Side-chain swaps in a nanobody against a DUF924 protein

The starting design is a 116-residue nanobody (VHH) that sets all three CDR loops against a largely helical surface of a DUF924 domain-containing protein from Colwelliaceae. Every complex here is a computer model, and every binding outcome is a prediction drawn from those models, not a measurement.

Target: MDKNINVIIDFWFGKIEQELSAAKKNQLWYLSTAQDDATITRQFEHLYERALQGQLNCWSETAKGTMALIIVLDQLPRNMYRGTDKAFKSDHLALQYCLLGLAKGYDKQLSLVERSFFYHPLEHAEDINMQQRCVVEFQRLQQEYQGEKQRQFIRSSLEFAKLHLDIIEQFGRFPYRNQVLGRVSTAEEIEFIEKGVNFGQTRN

Starting design: QVQLQESGGGLVQPGGSLRLSCAASGDINRYRVVGWYRQSPGKQRELVATIGNFEVLDHVYSVKGRFTISRENAKNAWYLQMNSLKPEDTGVYYCHAVFNREYESWGQGTQVTVSS

Computed backbone of the complex, before any changes:
């Protein structure tokens, strides 16, 4: 087993207790700083480049290796290439590893918090079928865990999956990517970007 | 991006208190993290405090015990109570909301000035 697999997993998730990372990891995941981004680039960009070129495909032979590939291809580019189209260029490859791993049952070998990120390539896809699959996977998790914090985590994850599905149902794409991807926004998309997410709201 | 409007800034003497408010145009229950940052003159913008969707995630602030974050989901708002203010706390305070890793919003900022 390549020791870089454990380095990536330990970096992203930290110590996992009772199926969850420490709450502080939300700072890395959602509030990363320019220093965090620089650290990620220095430590992991060489692995990202190798993964992008197919040189780490053997990692996909295990659940942990597939999890590491997903983090490197789906999550870390959003740090390393923040604010550019390159942040999304490997999403399709992360999705391929996610789907392959699901077919092999690899997600079921992982902790709850790891499973949630295992499904993120589905949630990131501008594809209605992938969005629907993401919702289904989180719905299944509701039946598998008993702890109150675990159920809260799953409930939140499912709600965000449904919000992402709603966006793809409405627009077929994520409008907040349009500027970075050089896509011309519709008037309806501009309104969405400026007014934020209105889950359950009807427009007429 | 969600429109965020700060209020409650102003001029205050050392030792005084201010309460900053951030009002959001959308339902704040759908944001993973909301919080406050500040930018002092000549310095980078820094995190002051954050609160998550279900519970307080962290009060990540290097000056201990003087600031408290809270949220009122029914009003789509969150607050920063600032007590025992010091001249070093002078700066522009920004509210911040994170939907996901690709979509976040910043307020325009409110000036806090602590001077004798």
């Amino acid at each position: 087993m390549d020791k870089n697999i454990n380095v990536i997993i330990d970096f992203w998730f930290g110590k996992i207790e009772q199926e969850l990372s420490a709450a502080k990891k939300n700072q890395l995941w959602y509030l990363s700083t320019a220093q965090d981004d620089a650290t990620i680039t220095r430590q992991f960009e060489h692995l990202y480049e190798r993964a992008l070129q197919g040189q780490l495909n053997c990692w996909s032979e295990t659940a942990k290796g597939t999890m590491a590939l997903i983090i490197v291809l789906d999550q870390l580019p959003r740090n390393m290439y923040r604010g550019t189209d390159k942040a999304f260029k490997s999403d399709h490859l992360a999705l391929q590893y996610c789907l392959l791993g699901l077919a092999k049952g690899y997600d079921k070998q992982l902790s709850l918090v790891e499973r949630s990120f295992f499904y993120h390539p589905l949630e990131h896809a501008e594809d209605i079928n992938m969005q629907q699959r993401c919702v289904v996977e989180f719905q299944r998790l509701q039946q598998e865990y008993q702890g109150e914090k675990q159920r809260q985590f799953i409930r939140s994850s499912l709600e965000f999956a449904k919000l992402h599905l709603d966006i793809i149902e409405q627009f077929g794409r994520f409008p907040y990517r349009n500027q970075v991807l050089g896509r011309v926004s519709t008037a309806e998309e501009i309104e969405f970007i400026e007014k934020g997410v209105n889950f359950g709201q009807t427009r007429n | 991006q969600v429109q965020l409007q700060e209020s409650g800034g102003g001029l205050v003497q050392p030792g005084g208190s201010l309460r900053l408010s951030c009002a959001a145009s959308g339902d704040i229950n759908r944001y993973r993290v909301v919080g406050w940052y500040r930018q002092s003159p000549g310095k980078q913008r820094e995190l002051v405090a954050t609160i998550g969707n279900f519970e307080v995630l962290d009060h990540v602030y290097s000056v201990k015990g003087r600031f408290t974050i809270s949220r009122e989901n029914a009003k789509n708002a969150w607050y920063l109570q600032m007590n025992s203010l010091k001249p070093e706390d002078t700066g522009v305070y920004y509210c911040h909301a994170v939907f996901n890793r690709e979509y976040e919003s910043w307020g325009q900022g409110t000036q806090v000035t602590v001077s004798s």

Numbering is sequential along each chain, not by an antibody scheme. CDR1 lies against the target's Tyr30, Leu31, Phe160 and Leu163, and CDR2 reaches its helix around Asn26. CDR3 meets a hydrophobic patch around the target's Ile167 and a polar region around its Arg78. Every swap is on the binder, and each round is compared with the current lead, initially this design.

Round one makes p.Gly52Ile, p.Asn53Ser and p.Glu55Trp in CDR2. Gly52 has no stable contact, Asn53 grazes the target's Ser156, and Glu55 forms a salt bridge with its Lys149. Predicted affinity increases, and this becomes the lead. Ile52 now rests on the target's Asn26, Ser53 remains marginal, and Trp55 finds no lasting partner. Filling the space beside glycine may help, though the three swaps share the credit.

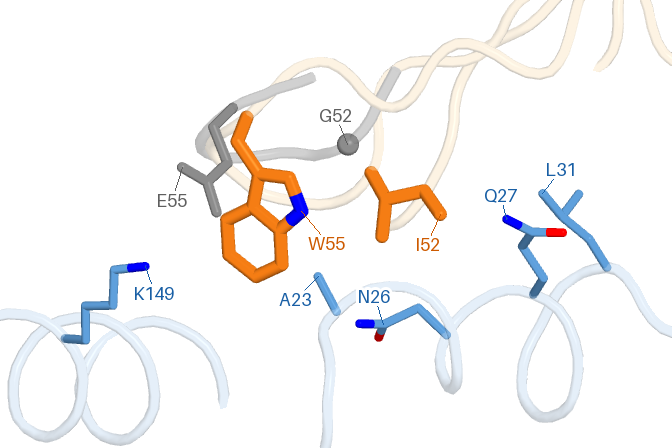
p.Glu55Trp and p.Gly52Ile near the target's Asn26 and Lys149, with old side chains gray, new ones orange and target residues blue. Each close-up shows one of several predicted models, with close polar atoms joined by dashes; the discussion ignores those that don't recur across predictions.

Round two brings p.Val33Ala in CDR1 and p.Asp58Leu in CDR2. Val33 touches the target's Leu31, while Asp58 has by now lost its initial hydrogen bond to the target's Gln27. The pair comes out ahead in the prediction and is kept. Ala33 only brushes Leu31, but Leu58 settles against the target's Ala23 and Lys24, plausibly because their nonpolar carbons suit leucine. The binder's Phe54 and Trp55 also engage the target's Phe160 and Gln152, respectively.

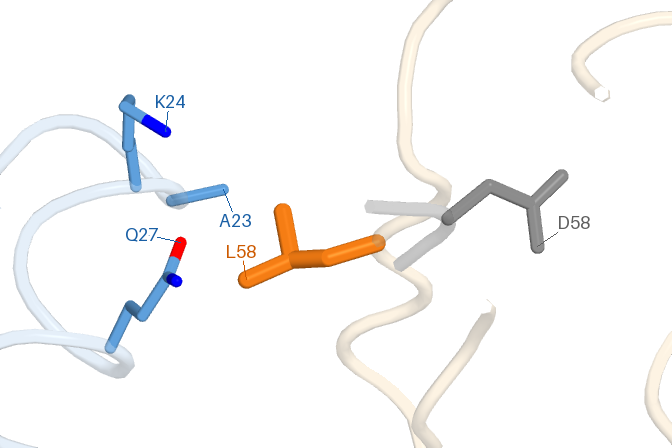
p.Asp58Leu beside the target's Ala23, Lys24 and Gln27.

Next come p.Trp55Gly and, in CDR3, p.Arg101Lys. Trp55 lies on the target's Gln152 and Phe153. Arg101 hydrogen-bonds to the target's Gln75, Asn79 and Trp29 backbone and touches its Tyr30, despite the like charge of its Arg82 nearby. Predicted affinity decreases. Gly55 holds nothing, and Lys101 keeps the bonds to Gln75 and Asn79 but not to Trp29. Losing either the broad ring or arginine's wider hydrogen-bonding head could be responsible.

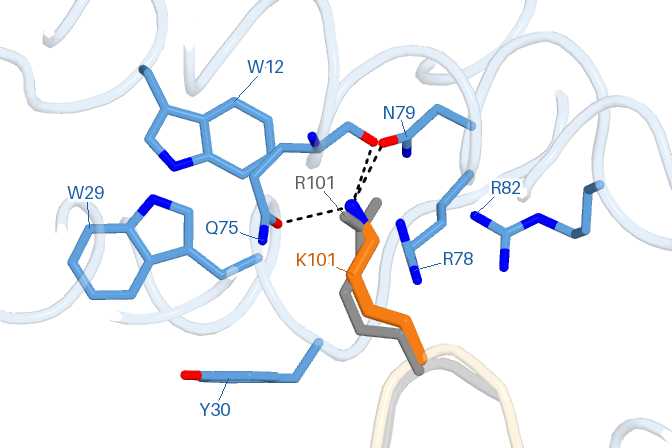
p.Arg101Lys among the target's Trp29, Gln75, Asn79 and Arg82.

Round four tries p.His96Gln and p.Phe99Tyr in CDR3. His96 skims the target's Leu31, and Phe99 nestles among its Leu163, His164, Ile167, Tyr176 and Val197. Predicted affinity is essentially unchanged, so the lead stays. Gln96 is just as peripheral, and Tyr99 retains only Tyr176. The contacts do not explain why that loss costs so little.

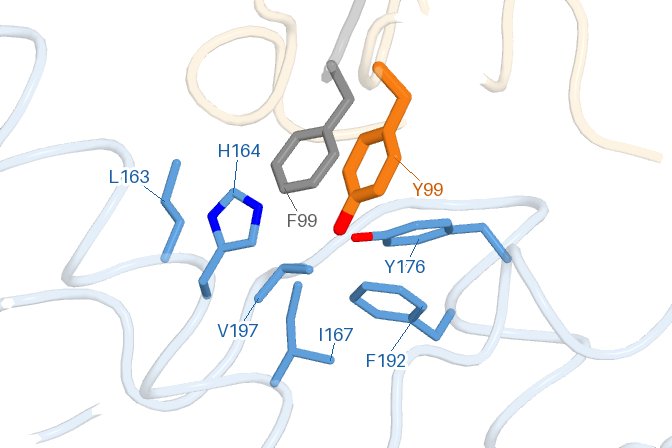
p.Phe99Tyr beside the target's Leu163, Ile167, Tyr176 and Val197.

Round five restores starting residues with p.Ile52Gly, p.Trp55Glu and p.Leu58Asp. In the lead, Ile52 covers the target's Asn26, Tyr30 and Leu31, Trp55 its Gln152 and Phe153, and Leu58 its Ala23 and Lys24. This version comes out behind in the prediction. None of the restored residues holds a contact, suggesting that this surface prefers nonpolar bulk to glycine and acids.

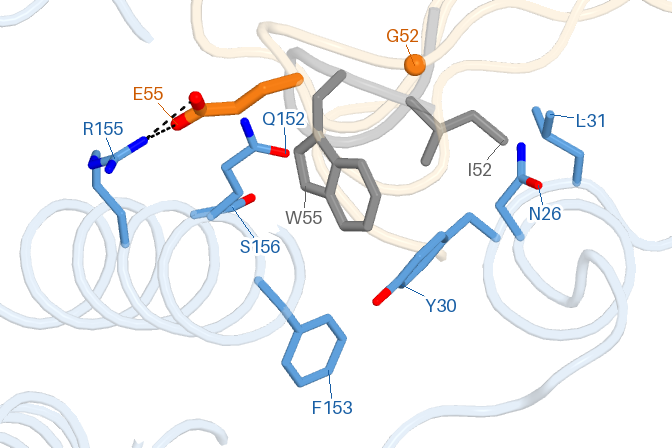
p.Trp55Glu and p.Ile52Gly with the target's Asn26, Tyr30, Gln152 and Phe153.

In round six, p.Ser53His and p.His96Asp replace residues at the fringe: Ser53 brushes the target's Ser156 and Phe160, and His96 its Leu31. Predicted affinity decreases sharply. His53 gains a hydrogen bond to Ser156 and Asp96 stays marginal, but the binder's Ile52, Phe54 and Trp55 each lose a contact. Histidine may crowd CDR2, or an acid may sit poorly near Leu31.

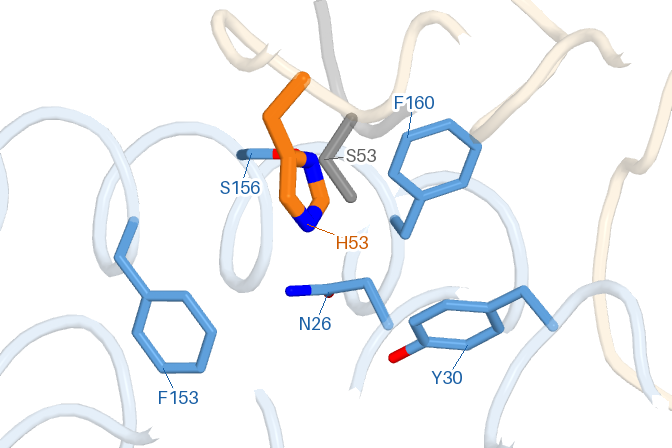
p.Ser53His near the target's Ser156 and Phe160.

Round seven pairs p.Trp55Leu with p.His96Met, changing the ring on the target's Gln152 and Phe153 and the histidine skimming its Leu31. The design comes out behind in the prediction. Met96 makes fuller contact with Leu31, but Leu55 meets the target's Ala23 instead, and the binder's Phe54 leaves the target's Phe160. Hydrophobicity alone may not replace tryptophan's large, flat surface.

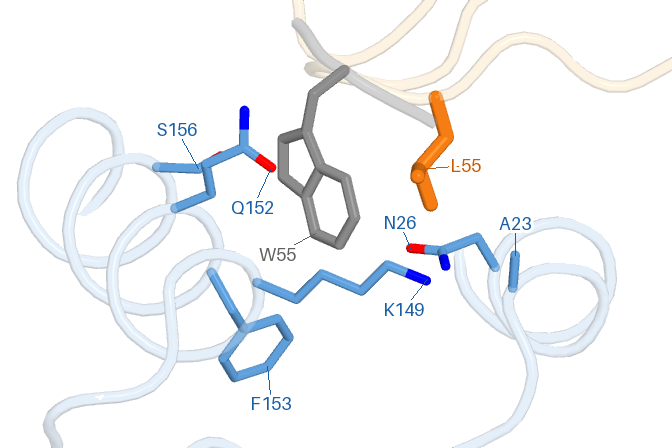
p.Trp55Leu with the target's Ala23, Gln152 and Phe153.

Round eight spans all three loops with p.Gly26Lys, p.Ile52Met and p.Arg101Ser. Gly26 has no lasting partner, Ile52 covers the target's Asn26, Tyr30 and Leu31, and Arg101 bonds to its Trp29, Gln75 and Asn79. The result is a decrease in predicted affinity. Lys26 reaches the target's Lys195, Met52 gives up Leu31, and Ser101 offers only a backbone bond to the target's Arg82. Serine is probably too short for arginine's partners, though the other swaps may contribute.

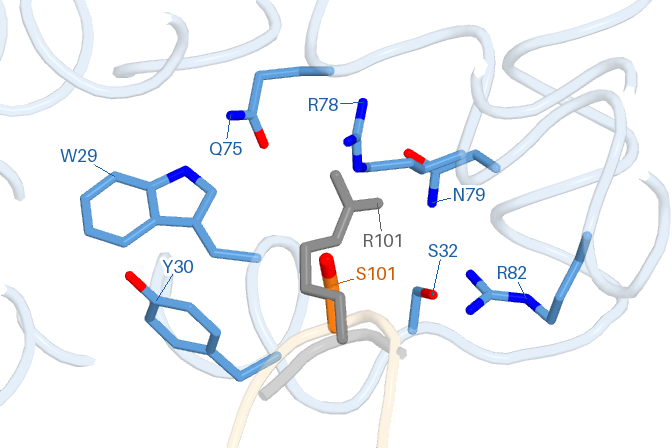
p.Arg101Ser with the target's Trp29, Gln75, Asn79 and Arg82.

The swaps in round nine are p.Asn29Ser in CDR1 and p.Asn100Thr in CDR3. Asn29 makes no consistent contact, whereas Asn100 hydrogen-bonds to the target's His164 and Tyr176. Predicted affinity increases, giving a new lead. Ser29 is also unengaged, and Thr100 trades those bonds for simple contact with Tyr176. Elsewhere, the binder's Arg30 gains a salt bridge to the target's Asp166, and its Asp27 a backbone bond to the target's Lys195. The benefit may therefore be indirect, through better seating of CDR1.

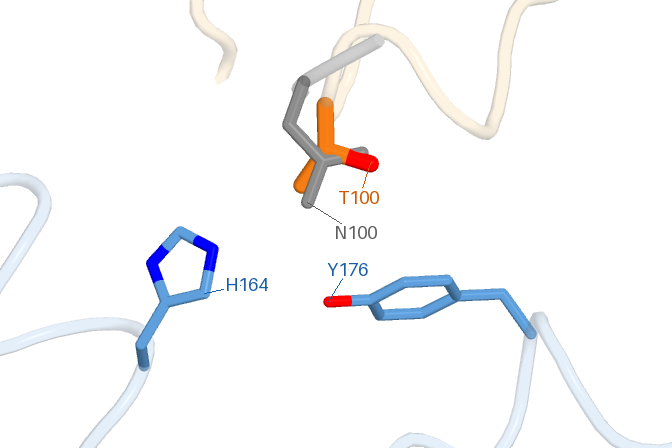
p.Asn100Thr beside the target's His164 and Tyr176.

Round ten combines p.Arg30Glu and p.Arg101Lys. Besides its salt bridge, Arg30 lies along the target's Leu163 and Val197. Arg101 now bonds to the target's Gln75 and Asn79 and leans on its Arg78. The variant comes out far behind in the prediction. Lys101 preserves those contacts, while Glu30 keeps only Leu163. Putting an acid near the target's Asp166 is the likelier problem, since attraction would turn into repulsion.

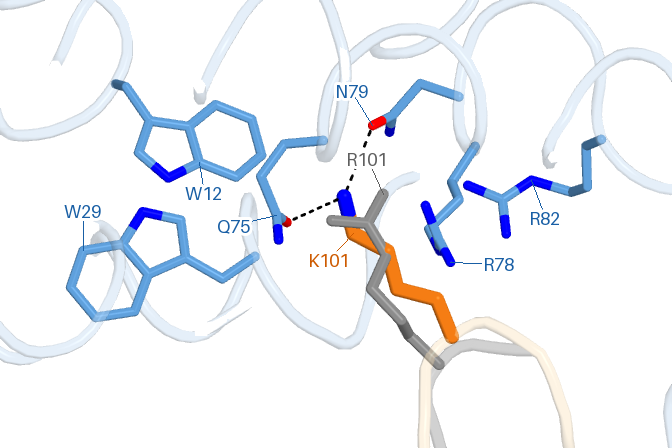
p.Arg101Lys with the target's Gln75, Arg78 and Asn79.

Round eleven changes the same arginines, partners of the target's Asp166 and of its Gln75 and Asn79, with p.Arg30Phe and p.Arg101Tyr. Predicted affinity decreases steeply. Phe30 touches the target's Leu163 and Phe199, and Tyr101 its Arg78, but the salt bridge and hydrogen bonds are gone. Aromatic contact apparently cannot make up for them.

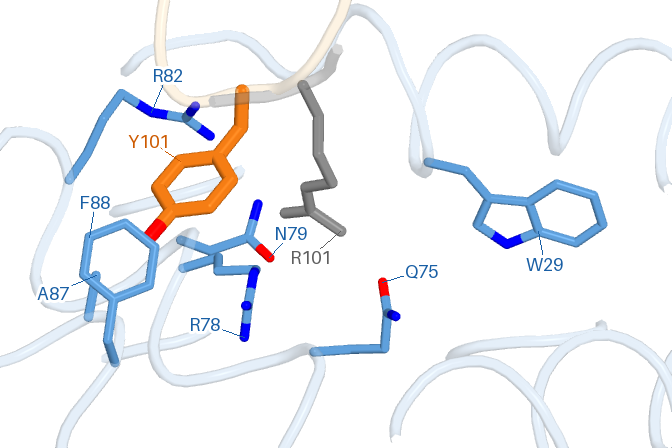
p.Arg101Tyr near the target's Gln75, Arg78 and Asn79.

For round twelve, the swaps are p.Asp27Asn, p.Leu58Phe and p.Arg101Met. Asp27 bonds backbone to backbone with the target's Lys195, Leu58 rests on its Ala23 and Lys24, and Arg101 holds its Gln75 and Asn79. In the prediction, this set comes out behind. Asn27 moves to the target's Val197, Phe58 moves to its Gln27, and Met101 makes only glancing contacts. Methionine has length but no donor groups, which may account for part of the loss.

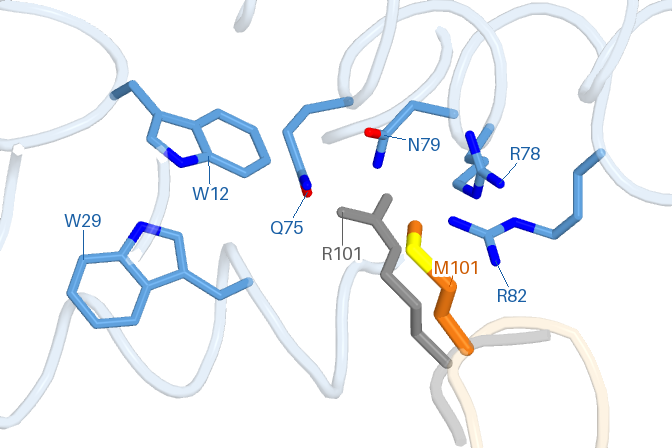
p.Arg101Met near the target's Trp29, Asn79 and Arg82.

Round thirteen introduces p.Ile52Leu, p.Phe54Met and p.Arg101Val. Ile52 spans the target's Asn26, Tyr30 and Leu31, Phe54 meets its Phe160, and Arg101 bonds to its Gln75 and Asn79. A large decrease in predicted affinity follows. Leu52 loses Tyr30, Met54 merely grazes the target's Glu159, and Val101 touches its Tyr30 and Arg78 without hydrogen bonding. Weaker CDR2 packing probably compounds the missing polar bonds.

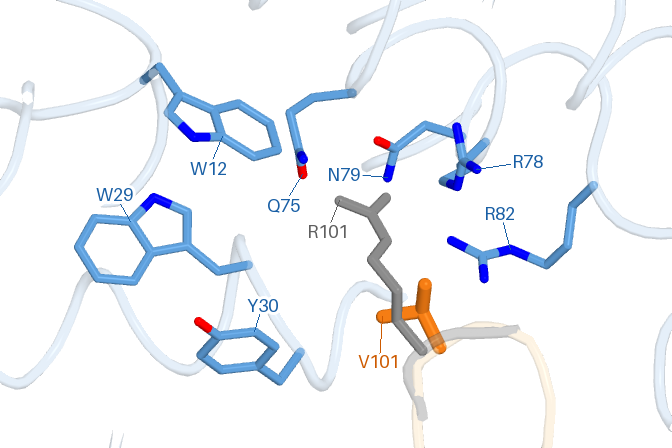
p.Arg101Val with the target's Tyr30, Gln75, Arg78 and Asn79.

Round fourteen tests p.Ile52Phe and p.Glu102Tyr. Ile52 sits on the same Asn26, Tyr30 and Leu31 patch, while Glu102 forms salt bridges with the target's Arg78 and Arg177 and touches its Phe88 and Tyr176. The design comes out far behind in the prediction. The nanobody repositions, Phe52 exchanges the target's Tyr30 for its Gln27, and Tyr102 keeps only Phe88. Removing the acid from beside those arginines is a likely cause, though the bulkier Phe52 could also matter.

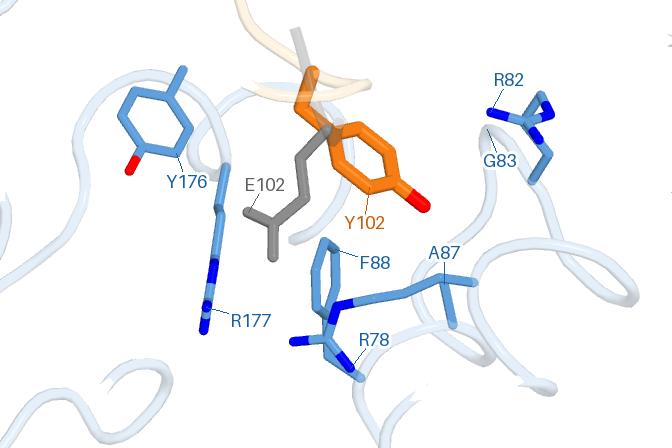
p.Glu102Tyr with the target's Arg78, Phe88 and Arg177.

Round fifteen repeats p.Trp55Gly and p.Arg101Lys on the current lead, where Trp55 touches the target's Lys149, Gln152 and Phe153, and Arg101 its Gln75, Arg78 and Asn79. Predicted affinity decreases again. Lys101 keeps arginine's partners while Gly55 has none, which points toward the missing tryptophan. The milder loss than in round ten, which also has Lys101, fits the suspicion of Glu30 there.

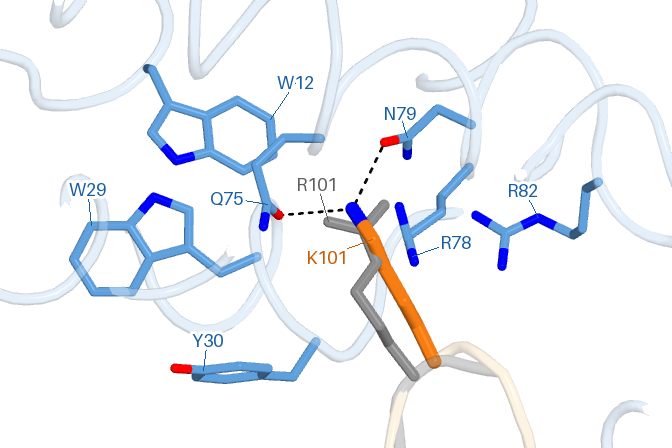
p.Arg101Lys among the target's Gln75, Arg78, Asn79 and Arg82.

In round sixteen, p.Arg32Leu alters a CDR1 residue lying on the target's Tyr30 and Phe160, and p.Tyr103Val a CDR3 residue that touches its Tyr176 and Ile193 and bonds to the Ile193 backbone. These come out behind in the prediction. Leu32 retains both aromatic neighbors, but Val103 keeps only Tyr176. Valine lacks tyrosine's reach and hydroxyl, making it the more visible suspect.

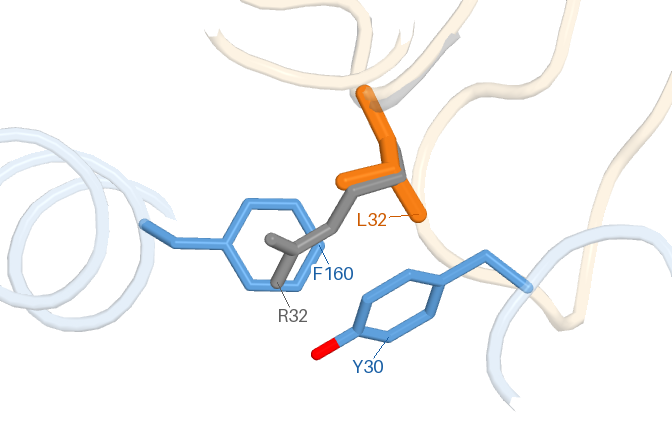
p.Arg32Leu beside the target's Tyr30 and Phe160.

Round seventeen applies p.Ile52Gly, p.Ser53Asn and p.Leu58Asp. Ile52 and Leu58 cover the target's surface from Ala23 to Leu31, and Ser53 skims its Tyr30, Ser156 and Phe160. Predicted affinity decreases. Gly52 and Asp58 are unengaged, and Asn53 only brushes Ser156. Since Trp55 is still present, it seems unable to supply the whole CDR2 benefit alone.

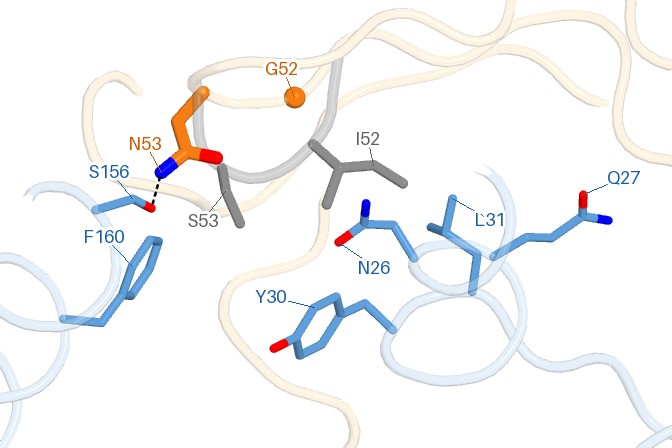
p.Ile52Gly and p.Ser53Asn near the target's Asn26, Tyr30, Leu31 and Ser156.

The best design overall is the lead from round nine, which comes out far ahead of the start in the prediction and has a confidently modeled interface. It carries p.Asn29Ser, p.Val33Ala, p.Gly52Ile, p.Asn53Ser, p.Glu55Trp, p.Asp58Leu and p.Asn100Thr.

Final design: QVQLQESGGGLVQPGGSLRLSCAASGDISRYRAVGWYRQSPGKQRELVATIISFWVLLHVYSVKGRFTISRENAKNAWYLQMNSLKPEDTGVYYCHAVFTREYESWGQGTQVTVSS

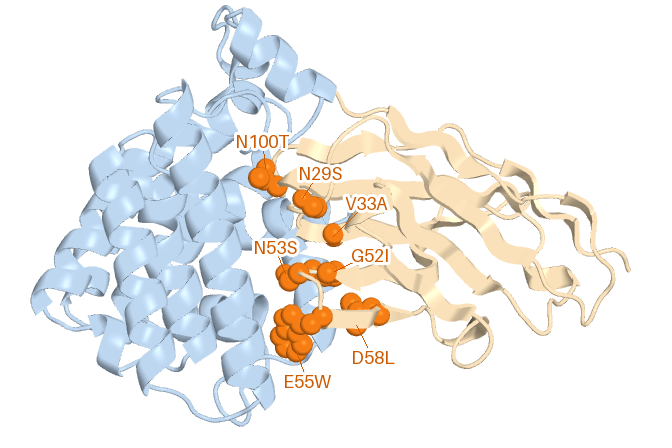
The whole final complex, with the target pale blue, the binder pale orange and side chains that differ from the start as orange spheres.

The predictions favor a polar CDR3 anchor combined with broad nonpolar contact from CDR2, although every swap is tested alongside others. In CDR3, they favor Arg101 donating hydrogen bonds to the target's Gln75 and Asn79, the acidic Glu102 pairing with its Arg78 and Arg177, and Tyr103 reaching its Ile193. The binder's Phe99 fills the hydrophobic patch, where tyrosine also appears tolerated, and Thr100 rests on the target's Tyr176. In CDR1, the positive Arg30 suits the target's Asp166.

In CDR2, the predictions favor Ile52 against the target's Asn26, Tyr30 and Leu31, Phe54 against its Phe160, Trp55 across its Lys149, Gln152 and Phe153, and Leu58 against its Ala23 and Lys24, with a small residue at binder position 53. They disfavor designs that strip this loop down to glycines and acids, remove the charge at binder position 30 or 102, or put a short or nonpolar side chain at 101.